An arginine on a surface loop stood out at the binding site, next to a lysine-bearing strand and a helix carrying an aspartate and a tyrosine. The target was the bacterial UPF0235 protein AUJ75_04355, and the binder was a nanobody. All structures and effects came from computation, and none was measured in an experiment.

Target sequence: MNVTVDVRPRASRVKVVKNADDSLKVYLTKPAVDGEANRQLISVLADYYDVARSAVDIVRGQSSKKKLIKIERNK

Starting nanobody, numbered sequentially rather than by an antibody scheme: EVQLVESGGGLVQAGGSLRLSCAASGFTVSSYQNYWYRQAPGKEREWVAAILIGGLTFYADSVKGRFTISRDNSKNTVYLQMNSLKPEDTAVYYCNVDSGDPSLGDLEYWGQGTQVTVSS

Co-folded model of the target and the binder:
Amino acid sequence: MNVTVDVRPRASRVKVVKNADDSLKVYLTKPAVDGEANRQLISVLADYYDVARSAVDIVRGQSSKKKLIKIERNK
Amino acid sequence: EVQLVESGGGLVQAGGSLRLSCAASGFTVSSYQNYWYRQAPGKEREWVAAILIGGLTFYADSVKGRFTISRDNSKNTVYLQMNSLKPEDTAVYYCNVDSGDPSLGDLEYWGQGTQVTVSS
């Protein structure tokens, strides 16, 4: 499945917020430097969807706050 | 109705340990994002630790390696194990939950707090 994520780096705490359209706003404590925020995002999304980190892929927006994420799930 | 009740605070010497408990009623702790905060006299309330819905944990730099957040779903309770306590850890400790879902009102709940005092 695909999900749109709006990333907020350098937040005071980690938080996941689900919007009405099932997109996510994700607050991360790491800065958007050297892929730190992206690595934290993958961990947070894997936790949220109860999947392995390898099942989470940033399909689009690697360097953007708005990202398209692919989540692999068993049928 | 949602209730959060903290316990386990007290007076302890530097280097000591305490375990705080946050007993929840009216909701299931594992369905929410759970947090510990603290507030020392004259300071702003600060985030200390988080445990997310799937069990992933995060810590503020000031407590990393010394504090451990956990939960026991059978008791519907979140814990904060505090080791190697320092006088600067003296504060009122609060547990906090957040639904993260605006369609449910995106409500935030706080306990009344428990005092931790670390003497030098």

In the starting model, the nanobody's Tyr35, Tyr37, Trp47, Asn96, Asp98 and Glu108 surrounded that arginine, Arg13. CDR2 lay against the target's helix, and CDR3 followed its strand. Below, mutated residues always belong to the nanobody, and the partners they contact belong to the target.

The first candidate combined Tyr35 to Glu with Leu52 to Val, and predicted affinity fell sharply. Tyr35 in CDR1 had rested against Arg13 and hydrogen-bonded to the Val14 backbone, while Leu52 in CDR2 had covered Val14 and Val44. Shortening both may have removed too much contact surface, but the variant had no reliable binding mode to inspect.

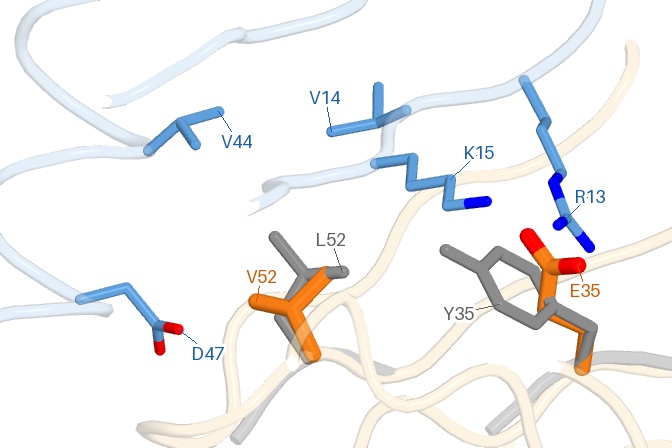
Tyr35 to Glu and Leu52 to Val are overlaid on the earlier pose near Arg13, Val14 and Val44, with old side chains gray, new ones orange and target residues blue. Each close-up shows one of several predicted models, with close polar atoms joined by dashes; the text goes by what most predictions agree on, which may be fewer bonds.

Gly54 to Leu with Gly100 to Asp was expected to reduce affinity. The glycines had made backbone hydrogen bonds, Gly54 to Asp47 and Gly100 to Lys18. The nanobody shifted, leaving Leu54 without a steady partner and Asp100 bonded to Gln62 and Ser63 instead. Its Asn96 also let go of Arg13.

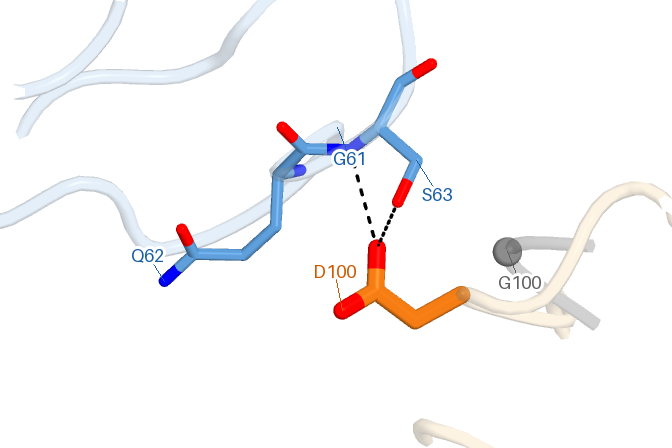
Gly100 to Asp is shown near Gly61, Gln62 and Ser63, with the old binder laid onto the new pose.

Leu52 to Met alone gave a large predicted gain and became the best design so far. Methionine still touched Val14 but gave up Val44, and the nanobody's Gln33 stopped resting on Lys15. A flexible, unbranched side chain may have fitted more comfortably, though the contacts did not explain the gain.

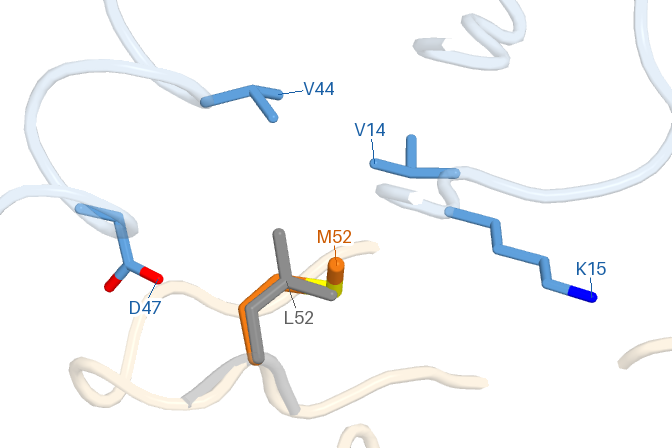
Leu52 to Met is shown with Val14, Lys15, Val44 and Asp47.

With Ile53 to Leu, Phe58 to Gly and Asp98 to Glu, the modelled interaction got much weaker. Position 53 remained marginal, and Glu98 kept the salt bridges to Arg13 and Lys15. Glycine, however, could not replace the ring that had covered Val14, Gln40 and Val44, making it a plausible culprit. The pose moved, and the nanobody's Asn96 and Glu108 lost Arg13.

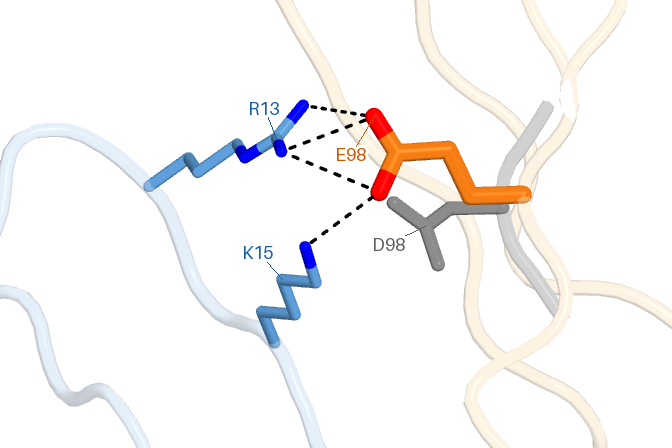
Asp98 to Glu is shown with Arg13 and Lys15.

Asn96 to Arg, in CDR3, was predicted to bind worse. A neutral hydrogen-bond partner for Arg13 became a positive charge close to both Arg13 and Lys15. Repulsion was the likely cause, and the salt bridge from the nanobody's Glu108 to Arg13 disappeared too.

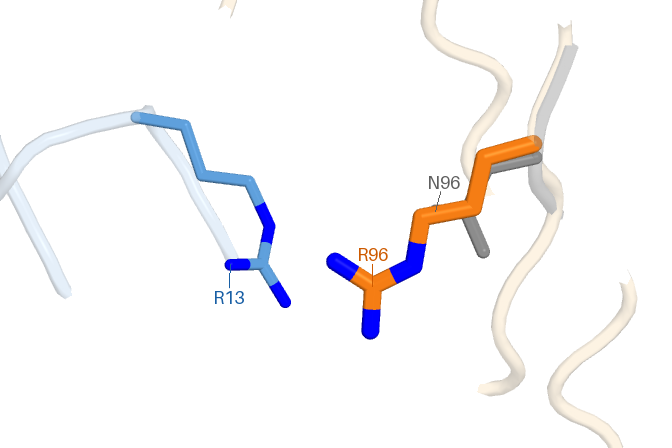
Asn96 to Arg is shown beside Arg13.

Ile53 to Leu, Asn96 to Ser and Asp98 to Lys together produced a large predicted loss. No dependable pose emerged. Shortening an Arg13 partner while reversing the charge that had paired with Arg13 and Lys15 probably disrupted this basic patch, although the individual effects could not be separated.

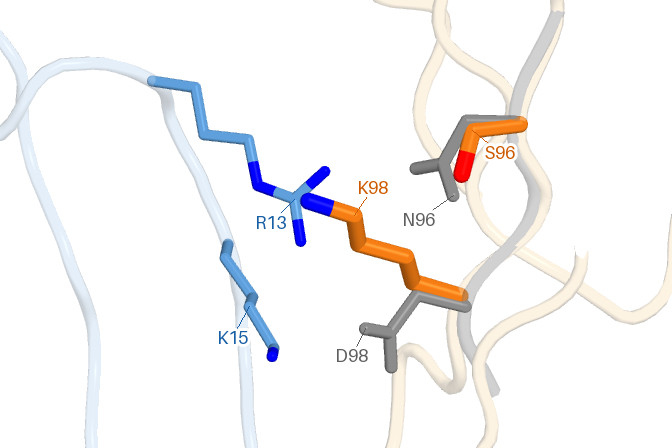
Asp98 to Lys and Asn96 to Ser are overlaid on the earlier pose beside Arg13 and Lys15.

Predicted affinity rose with Phe58 to Leu and Pro102 to Asn, and both were carried forward. Leu58 retained only Val14 among the ring's partners. Asn102 kept proline's contact with Val17 and added hydrogen bonds to Asn19 and the Lys18 backbone. Unlike proline, asparagine has a backbone NH to offer a strand, which may have outweighed the loss of the salt bridge from the nanobody's Asp98 to Lys15.

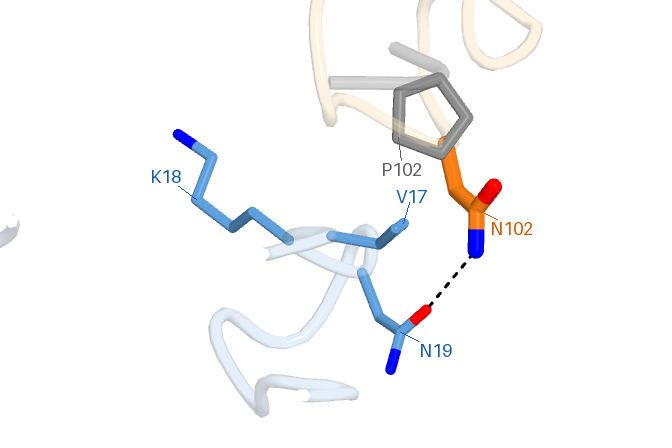
Pro102 to Asn is shown with Val17, Lys18 and Asn19.

Gly100 to Tyr weakened the modelled interaction. The backbone bond to Lys18 survived, and the ring reached Tyr48. Salt bridges were reshuffled, with the nanobody's Asp98 and Asp101 gaining Lys15 and Lys18, respectively, while its Asp106 lost Lys15. These changes offered no clear reason for the decline.

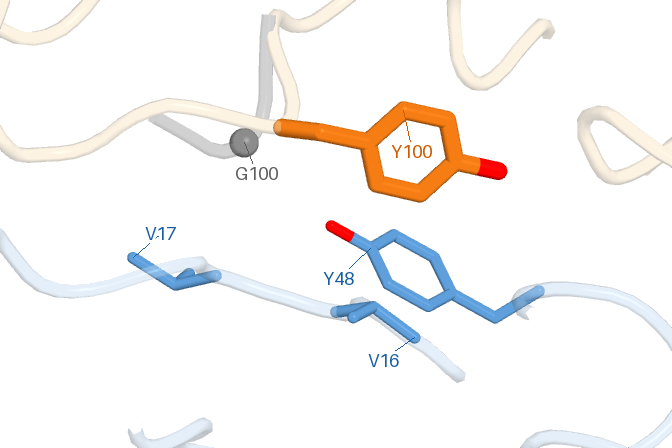
Gly100 to Tyr is shown with Val16, Val17 and Tyr48.

Leu58 to Gly, Ser103 to Arg and Asp106 to Tyr were expected to reduce affinity greatly. Position 58 lost Val14. Where serine had only grazed Lys18, Arg103 paired with Asp22 but brought its charge close to that lysine. Tyr106 exchanged a salt bridge to Lys15 for packing and a hydrogen bond, and the nanobody's Asn102 lost Val17 and Asn19. Any of these could have contributed.

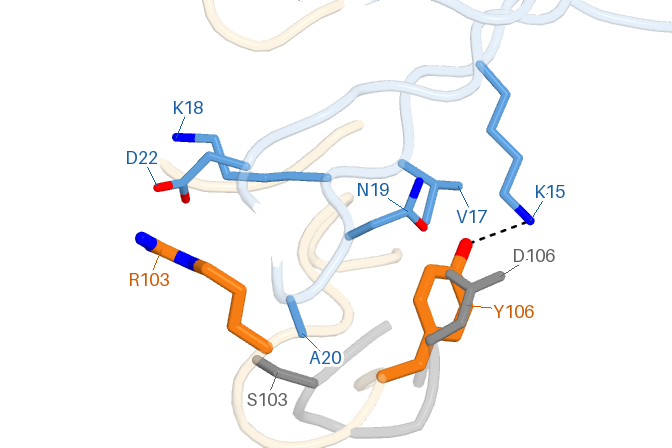
Ser103 to Arg and Asp106 to Tyr are shown with Lys15, Lys18 and Asp22.

The combination of Ile53 to Arg, Gly100 to Tyr and Asp101 to His was predicted to bind better and became the best design so far. Isoleucine had scarcely reached the helix, whereas Arg53 lay against Tyr48 and hydrogen-bonded to its backbone. Tyr100 kept the Lys18 backbone bond and now touched Val16 as well as Tyr48. His101, like the aspartate, only brushed Lys18. Since Tyr100 alone had been unfavorable, its value seemed to depend on the accompanying mutations.

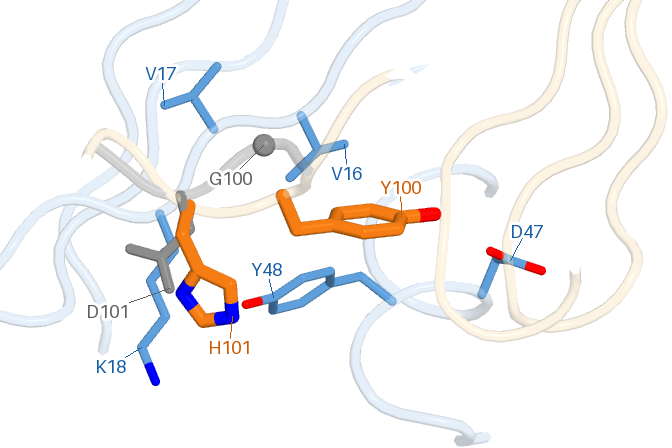
Gly100 to Tyr and Asp101 to His are shown with Val16, Lys18 and Tyr48.

Leu56 to Asp caused a steep drop in predicted affinity. The leucine had lain across Ser43, Val44 and Asp47, with its backbone bonded to Asp47. The variant could not be placed reliably, probably because it replaced a hydrophobic contact with a negative charge beside an acidic residue.

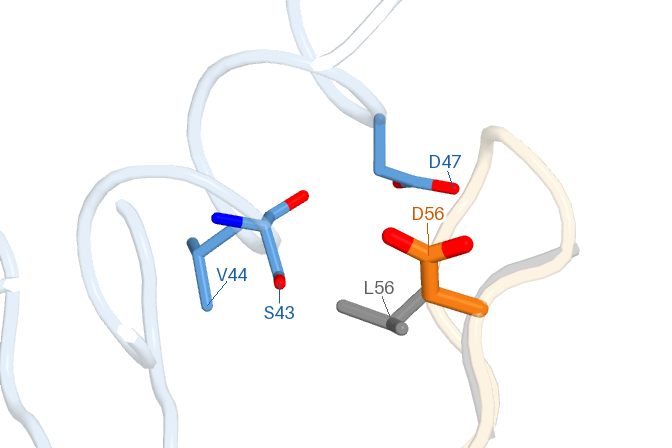
Leu56 to Asp is overlaid on the earlier pose beside Ser43, Val44 and Asp47.

A candidate carrying Gly54 to Ser, Leu56 to Tyr and Asp98 to Glu was predicted to bind far worse. It altered positions that had held Asp47 on one side of the site and Arg13 and Lys15 on the other. Tyrosine may have been too bulky against the helix, but without a trustworthy pose this remained a guess.

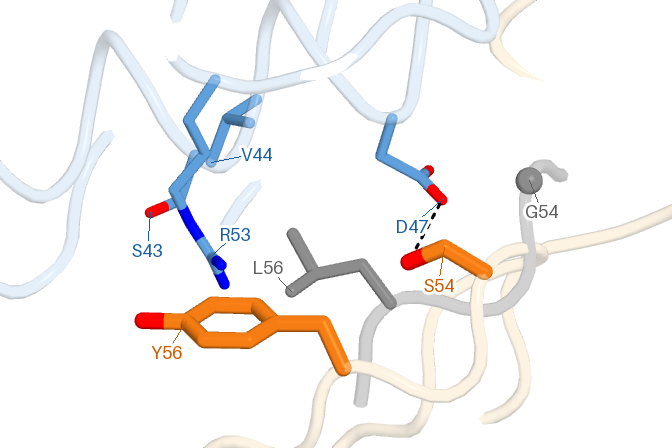
Leu56 to Tyr and Gly54 to Ser are shown with the target's Ser43, Val44, Asp47 and Arg53.

On changing Tyr100 to Ser, predicted affinity fell a long way. Serine barely reached the strand, losing both the ring's packing on Val16 and Tyr48 and the backbone bond to Lys18. In this background the tyrosine evidently mattered, even though glycine had been preferable earlier.

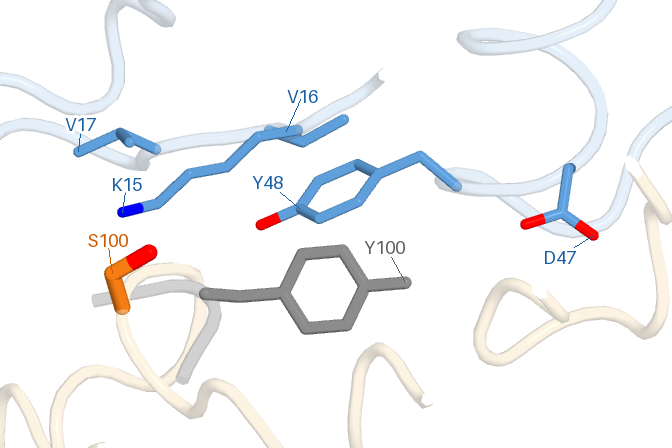
Tyr100 to Ser is shown with Val16, Val17 and Tyr48.

Gly54 to Tyr left predicted affinity about the same and was not kept. The backbone bond to Asp47 persisted, and the ring added contacts with Asp47, Tyr48 and Asp50. There was apparently room for a large side chain, but no net reward for it.

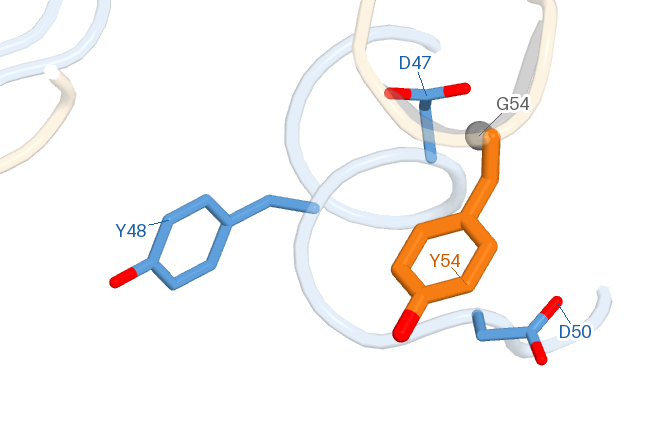
Gly54 to Tyr is shown with Asp47, Tyr48 and Asp50.

His101 to Glu made no appreciable difference to the modelled interaction, so histidine stayed. A glancing contact with Lys18 became a salt bridge. Such a pair, if exposed, may recover little more than the cost of displacing water from its charges.

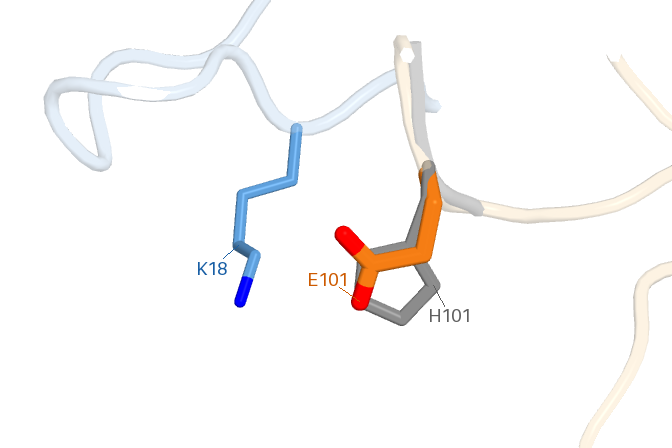
His101 to Glu is shown beside Lys18.

Met52 to His, Leu56 to Asn and Asn96 to Tyr brought a large predicted loss. Met52 had by then been only lightly engaged, but Leu56 had covered the helix and Asn96 had bonded to Arg13. No credible pose was found. A polar residue on the helix and a bulky one beside Arg13 were both plausible causes.

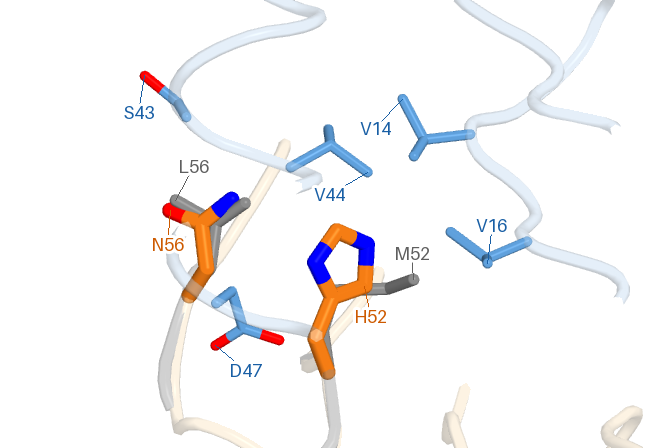
Met52 to His and Leu56 to Asn are overlaid on the earlier pose near Val14, Val44 and Asp47.

The best design overall carried Leu52 to Met, Ile53 to Arg, Phe58 to Leu, Gly100 to Tyr, Asp101 to His and Pro102 to Asn. It had a confidently modelled interface and was predicted to bind far better than the starting nanobody.

Final sequence: EVQLVESGGGLVQAGGSLRLSCAASGFTVSSYQNYWYRQAPGKEREWVAAIMRGGLTLYADSVKGRFTISRDNSKNTVYLQMNSLKPEDTAVYYCNVDSYHNSLGDLEYWGQGTQVTVSS

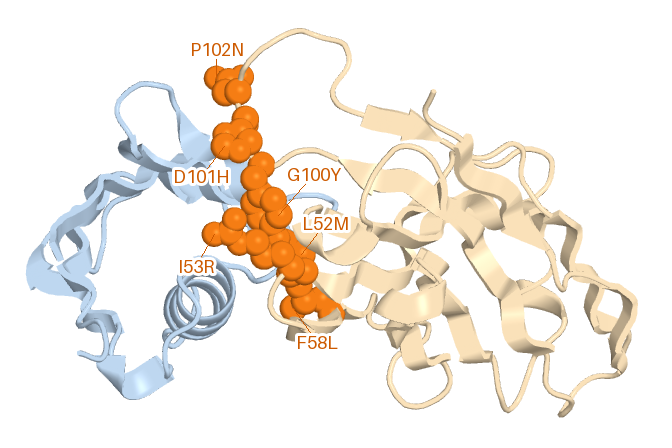
The whole final complex is shown with the target pale blue, the binder pale orange and side chains that differ from the start as orange spheres.

Taken together, the predictions favored surrounding the target's Arg13 with aromatic residues at nanobody positions 35, 37 and 47, a neutral hydrogen-bond partner at 96, and acids at 98 and 108. Against the target's helix and Val14, they favored leucines at 56 and 58, methionine at 52, and a CDR2 backbone able to bond to Asp47. Along the strand, they favored backbone bonds to Lys18 from positions 100 and 102, with asparagine at 102 and, in the company of the nanobody's Arg53 and His101, tyrosine at 100 reaching the target's Val16 and Tyr48.

The predictions argued against positive charge near the target's Arg13 and Lys15, an acid at nanobody position 56, and shrinking Tyr100 once it was seated. Glycine at 58 and other replacements at 56 were also suspect, though tested only in combinations. Extra contacts from positions 54 and 101 brought no predicted benefit.